Researcher: The target is archaeal RNase P component 2.

Target sequence: MASKIKKLRLRPSARDRRRYFLVRARNEDVEKAILNYVGILGFARSAYMKVNLDAGDFKLEIGNGYIIGSCLVGSLDEVRAGLALVGIRVERVSGTLRGLKEKK

Starting minibinder: PSEVDEFYADVRRFEETSDELTETQKLVFRDGLEGLAAIPNYAEAFADFLENPDDYDPGSAEYRARVAFEYAARLYKEWADNQ

In silico complex, binder last:
């Protein structure tokens, strides 16, 4: 059945829309809180990642102790809940990094 | 060797050699690889999952392993695109 192997799709589809958010915490604490709440499967499904500000399109000035996290839109509520359980409040949520700079 | 087998080997090599993965990411990554390796004909099964993820029962161990490996594949792809 080797002739029936489909081509591997490695690129995110439009359904993989992400949300970006600010939190005041170390990334290790954020990852642990999410993992503890949603488990390994939930963490993987969220596709949580810290944004690397050094590689961004522009320099985003954030306060001391802040990082930018990101996850798939479908997991945002779970991520926020897991963070809230350990006292980490999600601030400013946007579908783009630029939207984090000027959130009303 | 299939394209999926080559991709699997690249992802495993990335996990084994990358210093940039966090401990949480490594945990999730290895869970996905171990789960995927336990599935007969995993190359075809993984390719089918990537194209048709909604066809799988979210409560199954098979689905769990594939989701975790998909996350690992996303990490690898992001790393590769930035080289």
């Amino acid at each position: 059945m080797a002739s029936k192997i489909k081509k591997l799709r490695l690129r995110p589809s439009a359904r993989d829309r992400r949300r970006y958010f600010l939190v005041r915490a170390r990334n290790e604490d954020v990852e642990k809180a999410i993992l503890n709440y949603v488990g390994i499967l939930g963490f993987a499904r969220s596709a949580y990642m810290k944004v690397n500000l050094d590689a961004g399109d522009f320099k985003l000035e954030i306060g001391n102790g802040y990082i930018i996290g990101s996850c798939l839109v479908g997991s945002l509520d779970e991520v926020r809940a897991g963070l809230a359980l350990v006292g980490i409040r999600v601030e400013r949520v946007s579908g783009t990094l630029r939207g984090l700079k000027e959130k009303k | 060797p299939s394209e999926v087998d080559e991709f699997y080997a690249d992802v495993r090599r990335f996990e084994e050699t990358s210093d940039e993965l966090t401990e949480t990411q490594k945990l999730v990554f290895r869970d996905g690889l171990e789960g995927l390796a336990a599935i007969p004909n995993y190359a075809e099964a993984f390719a089918d999952f990537l194209e048709n993820p909604d066809d799988y029962d979210p409560g199954s161990a098979e689905y769990r392993a594939r989701v975790a490996f998909e996350y690992a594949a996303r990490l690898y792809k992001e790393w590769a695109d930035n080289q």

Modeller: Every structure and binding outcome discussed here is computed, not measured.

Researcher: The first trial is T22S. The binder's T22, in a loop, rests against target E31 and hydrogen-bonds to it. What happens?

Modeller: Predicted binding is about the same, so the starting design remains the incumbent. Serine loses the packing but keeps the hydrogen bond, which suggests that threonine's methyl group adds little here.

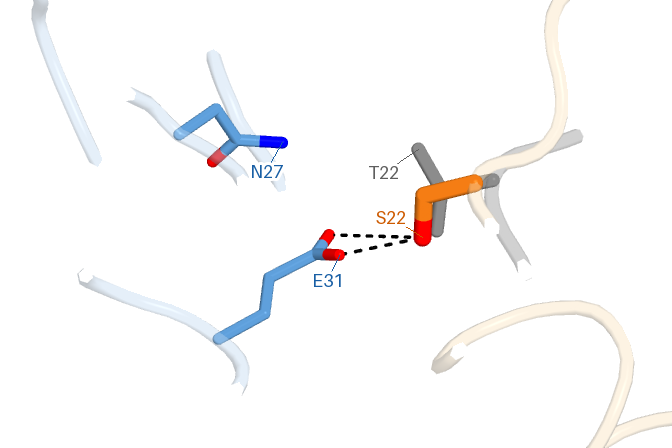
T22S beside target N27 and E31, with the old side chain gray, the new one orange and target residues blue. Only one of the repeated predictions is pictured each time, with dashes for its possible hydrogen bonds; a bond that most other predictions lack is treated as absent in the text.

Researcher: What about T24K with Y71I? Binder T24, on helix 2, touches target E31, L35 and F43. Binder Y71, on helix 4, lies against target F43, A44 and A47 and hydrogen-bonds to the Y48 backbone.

Modeller: The calculation strongly disfavors the pair, and it is dropped. No reliable pose emerges. Lysine may be too long for its site, and isoleucine lacks tyrosine's ring and hydroxyl, so either could be responsible.

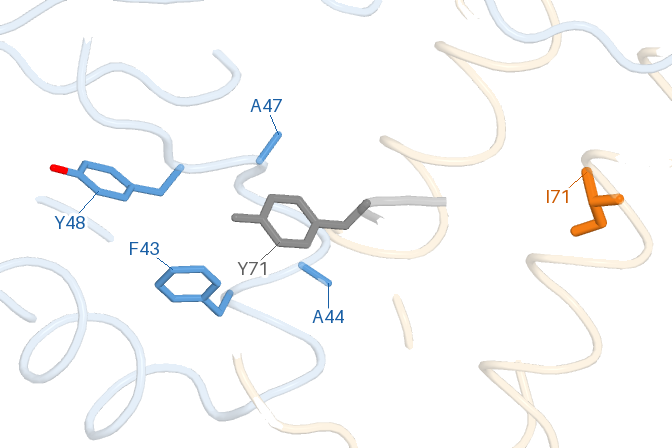
Y71I, laid onto the incumbent's pose, with target F43, A44, A47 and Y48.

Researcher: Suppose that tyrosine changes through Y71F, alongside E44L on helix 3, where the glutamate has no lasting target contact.

Modeller: That is a poorer predicted binder, and the incumbent stays. The model cannot place it with confidence. Phenylalanine cannot hydrogen-bond to the target's Y48 backbone, a plausible cost, though E44L may also contribute.

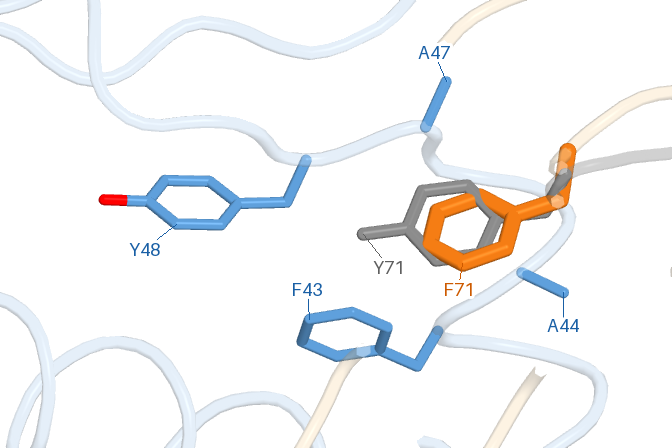
Y71F with target F43, A44, A47 and Y48.

Researcher: Next come V28D and R74M. Binder V28, on helix 2, contacts target I40, F43 and A44, while binder R74, on helix 4, forms a salt bridge with target D16.

Modeller: The predicted effect is large and negative, so neither is kept. There is no dependable pose to inspect. Burying aspartate's charge against a nonpolar patch is probably costly, but this trial cannot separate that from removing the salt bridge.

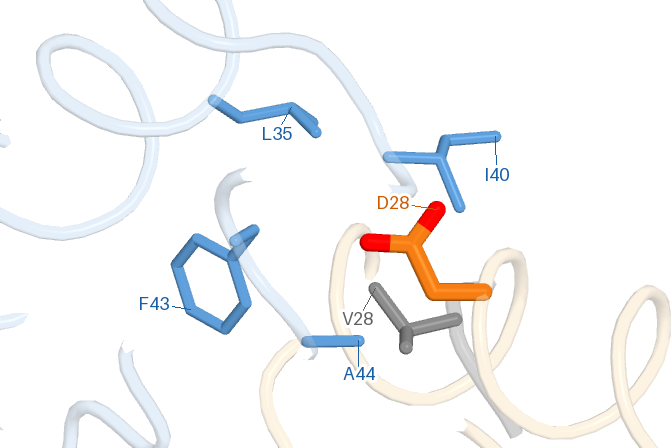
V28D, laid onto the incumbent's pose, with target L35, I40, F43 and A44.

Researcher: And T24H alone, replacing the threonine that meets target E31, L35 and F43?

Modeller: By the model, it is far less likely to bind, and threonine stays. No convincing complex forms. I infer that this site has too little room for histidine's ring.

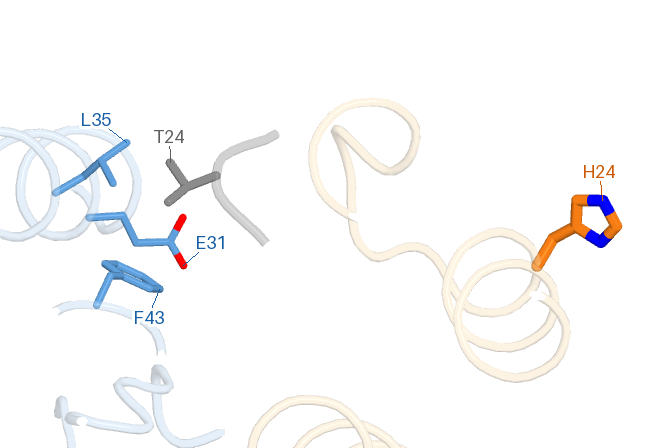
T24H, laid onto the incumbent's pose, with target E31, L35 and F43.

Researcher: How does S2Y fare? That serine sits in the binder's opening loop, touching target I5.

Modeller: The calculation strongly favors it, and it becomes the incumbent. The tyrosine lies against target K7 and the pose shifts. Binder T24 gains a hydrogen bond to target E31, and binder R74 reaches target A47 and L72, while binder F7, L27 and V28 lose some packing. The benefit may come from the repositioning as much as from the ring itself.

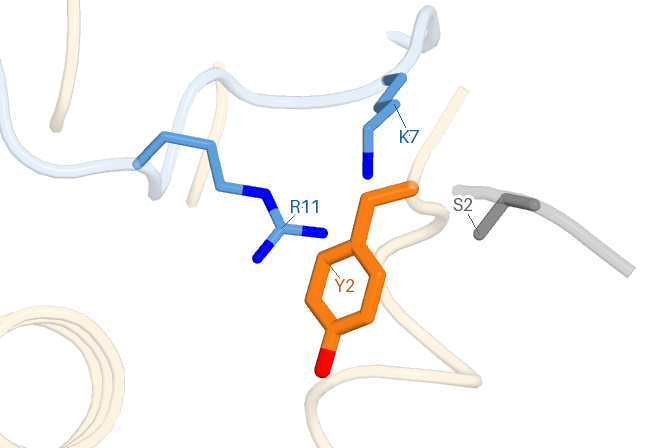
S2Y with target K7 and R11, the old binder laid onto the new pose.

Researcher: Now K77Y and A80L, both on helix 4. Binder K77 touches target P12, and binder A80 has no regular partner.

Modeller: This is expected to be a weaker binder, so the incumbent stands. The new tyrosine contacts target K7 and L10 and hydrogen-bonds to the L8 backbone, while the leucine finds no stable contact. The pose moves, restoring packing by binder F7, L27 and V28 but breaking hydrogen bonds from binder T24 and Y63 to target E31 and R45, respectively. Those losses may outweigh the gains.

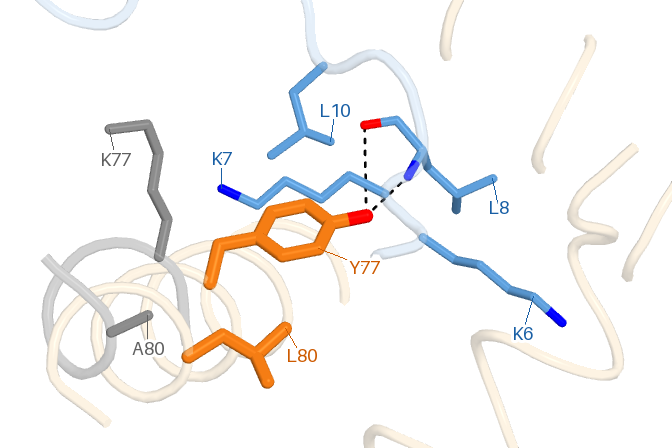
K77Y and A80L with target K6, K7, L8 and L10, the old binder laid onto the new pose.

Researcher: What does K77Y do by itself, again replacing the lysine against target P12?

Modeller: It too is disfavored by the calculation and set aside. The tyrosine makes the same contacts, and the same hydrogen bonds vanish elsewhere as the pose shifts. The setback therefore does not require A80L. In this background, accommodating the ring seems to disturb the rest of the interface.

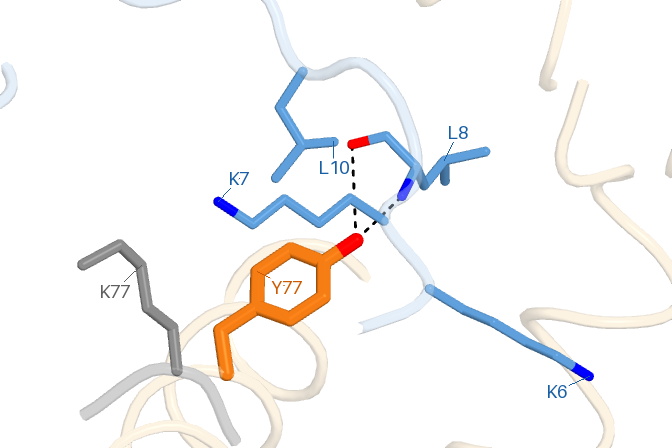
K77Y with target K6, K7, L8 and L10, the old binder laid onto the new pose.

Researcher: Then take F7L, K77Y and A80L together. Binder F7, on helix 1, touches target L10. As before, binder K77 meets target P12 and binder A80 lacks a partner.

Modeller: This is a better predicted binder, and all three substitutions enter the incumbent. Binder L7 settles against target L8, binder L80 reaches target I5, and binder Y77 makes the contacts just described. In the shifted pose, binder E3 also meets target L8, although the hydrogen bond to target R45 is again lost.

Only F7L distinguishes this from the K77Y and A80L pair, so it makes the difference in that setting. Perhaps the smaller side chain lets the target's N-terminal loop fit around the new tyrosine. Its value alone is unknown.

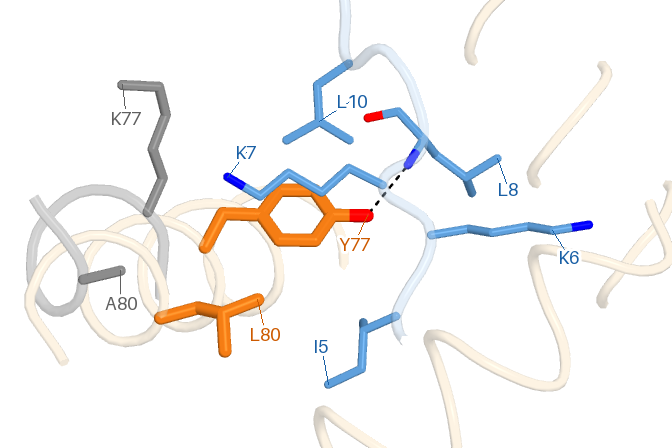
K77Y and A80L with target I5, K6, K7, L8 and L10, the old binder laid onto the new pose.

Researcher: What of Y71F with Y76E, on helix 4? Binder Y71 still contacts target F43, A44 and A47 and bonds to the Y48 backbone. Binder Y76 only grazes target I5.

Modeller: The model makes binding much less likely, and both tyrosines stay. The pose shifts, and the phenylalanine keeps target F43 and A44 but loses A47 and the hydrogen bond. The glutamate rests on target I5, while binder E3 and L7 leave target L8. This again suggests that the hydroxyl of binder Y71 matters, though neither Y71F trial isolates it.

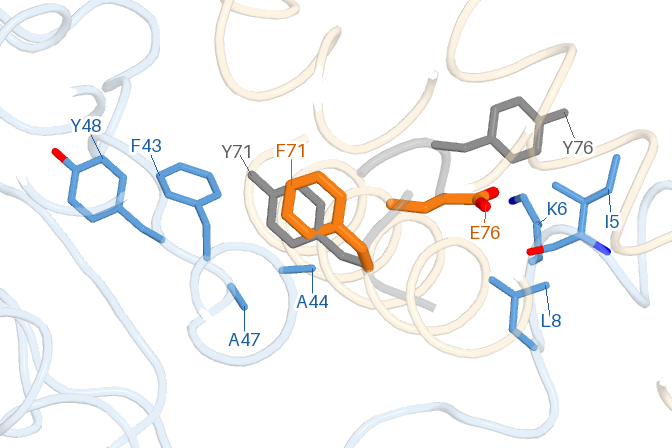
Y71F and Y76E with target residues including I5, F43, A44, A47 and Y48.

Researcher: And V28I? The binder's valine now touches only target F43.

Modeller: The predicted effect is neutral, so valine remains. Isoleucine reaches target I40 as well as F43. The site appears to tolerate a slightly larger nonpolar group without rewarding the extra contact.

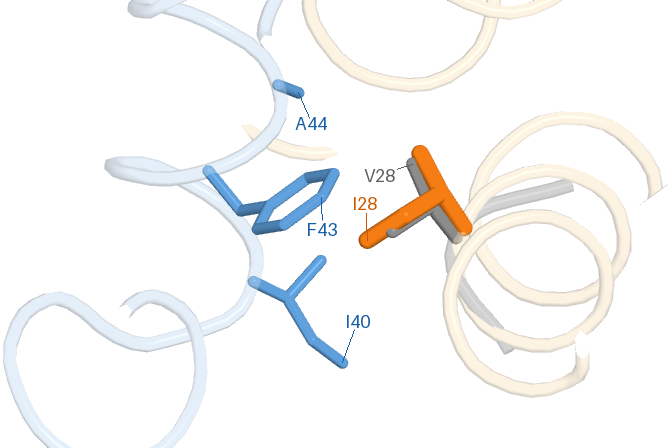
V28I with target I40, F43 and A44.

Researcher: Also on helix 2, consider T24I with K26R. The threonine sits against target E31, L35 and F43, and the lysine has no persistent contact.

Modeller: The calculation has no real preference, leaving the incumbent unchanged. Isoleucine keeps those neighbors and adds target K32, while arginine stays unengaged. Isoleucine branches close to the backbone, as threonine does, which may explain why it fits where histidine apparently does not.

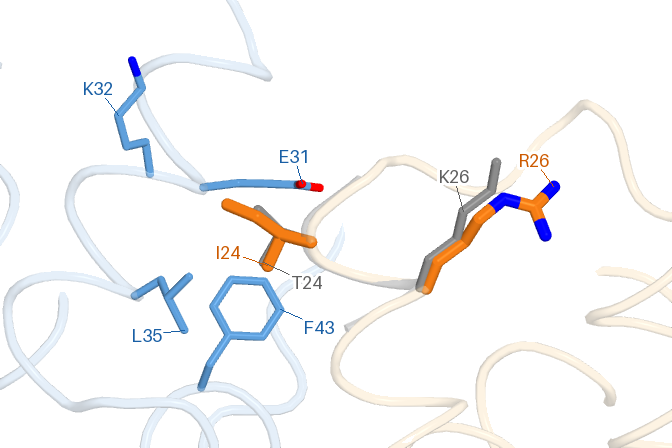
T24I and K26R with target E31, K32, L35 and F43.

Researcher: How about D10G, Y63F and L75M? Binder D10, on helix 1, brushes target I5. On helix 4, the tyrosine contacts target L41 and the leucine target M49.

Modeller: The result is a much poorer predicted binder and is not kept. Phenylalanine and methionine retain those partners, and glycine has none. The pose shifts, and binder E70 loses its packing and salt bridge with target R11. Glycine might loosen helix 1, but the contacts at the substituted sites do not explain so large a drop.

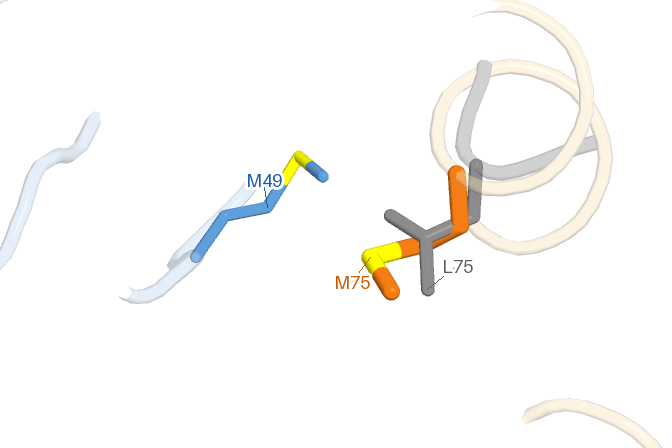
L75M with target M49.

Researcher: Next are Q25R and D31L, on helix 2. Binder Q25 lightly contacts target E31, and binder D31 lies against target I40.

Modeller: Far weaker binding is expected, so the incumbent holds. The variant has no trustworthy pose. Leucine beside an isoleucine looks reasonable, as does arginine near a glutamate, so simple pairing does not explain the outcome.

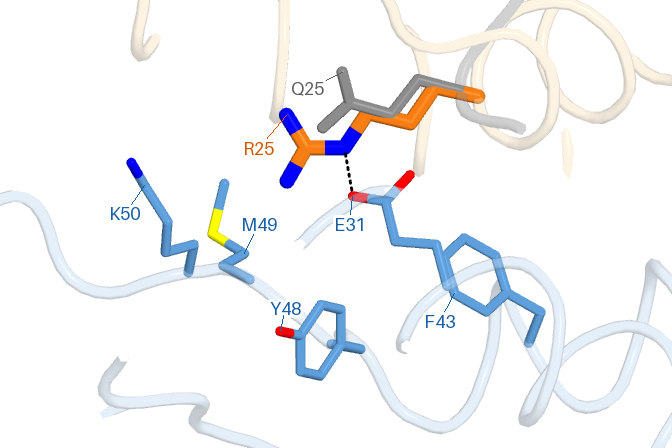
Q25R with target E31, F43, Y48, M49 and K50.

Researcher: What follows from E3D, L50F and Y77F? Binder E3, on helix 1, touches target L8, and binder L50, on helix 3, touches target L10. Binder Y77 contacts target K7 and L10 and bonds to the L8 backbone.

Modeller: The set is heavily disfavored by the calculation and discarded. Aspartate only skims target I5 and K6, and binder F50 contacts target L8 and L10. Binder F77 has no stable contact, and binder R64 leaves target L41. The tyrosine's hydroxyl may be what anchors its ring, although crowding by the larger residue at 50 or the shorter reach at 3 could also matter.

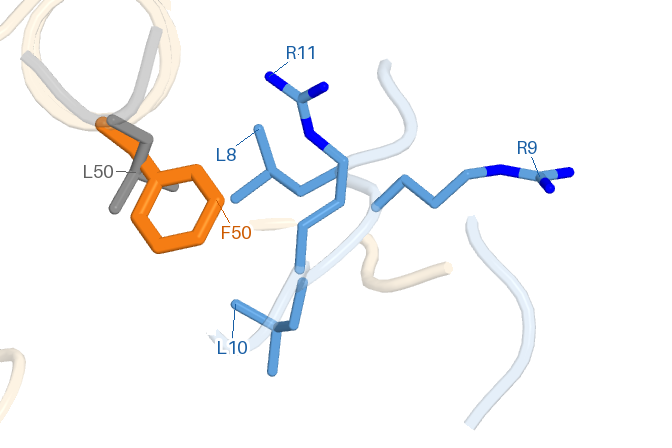
L50F with target L8, R9, L10 and R11.

Researcher: And Y2S with R74M? Binder Y2 by now has no consistent target contact. Binder R74 forms its salt bridge with target D16 but also sits near the positive target R11.

Modeller: The predicted effect is positive, and both are carried forward. Serine is likewise unengaged, methionine lies against target A47 and M49, and binder R64 gains target I40. Nonpolar packing and relief from charge repulsion probably outweigh the lost salt bridge, though the substitutions are not separated. This also points to V28D as the likelier problem in its earlier pairing with R74M.

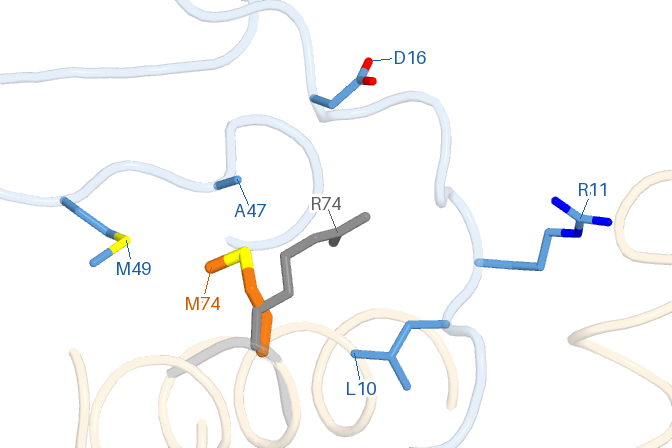
R74M with target L10, R11, D16, A47 and M49.

Researcher: Which design comes out best overall?

Modeller: That one, a far better predicted binder than the start. It carries F7L, R74M, K77Y and A80L, with serine back at position 2.

Final sequence: PSEVDELYADVRRFEETSDELTETQKLVFRDGLEGLAAIPNYAEAFADFLENPDDYDPGSAEYRARVAFEYAAMLYYEWLDNQ

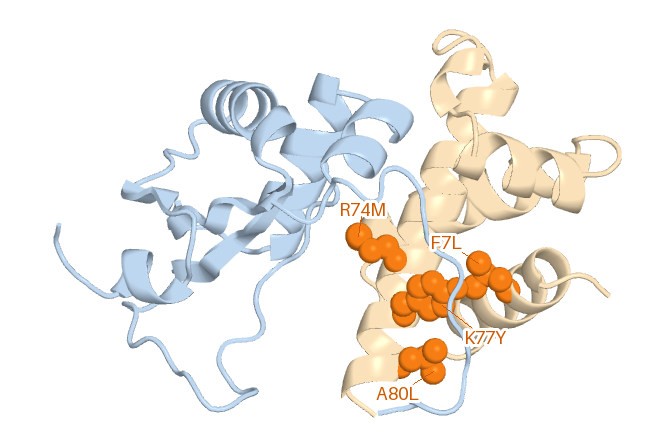
The final complex, with the target pale blue, the binder pale orange and side chains that differ from the start as orange spheres.

Researcher: So what does this target want from a binder?

Modeller: The predictions favor covering the target's nonpolar surface around L35, I40, L41, F43, A44 and M49. Binder helix 2 does this with compact, branched side chains: threonine or isoleucine at 24, and valine or isoleucine at 28. Binder helix 4 supplies Y63, V67, Y71, L75 and an uncharged M74.

They also favor holding the target's N-terminal loop with binder L7, L50, Y77 and L80, with binder E70 beside target R11. Binder Y71 and Y77 both hydrogen-bond to target backbone, so tyrosine appears to suit each site, although Y77 is favored only with leucine at 7.

On the binder, the predictions argue against histidine at 24. Less certainly, because the substitutions come in groups, they argue against charge at 24 or 28, glycine within helix 1, Q25R combined with D31L, and removing the hydroxyl at 71 or 77.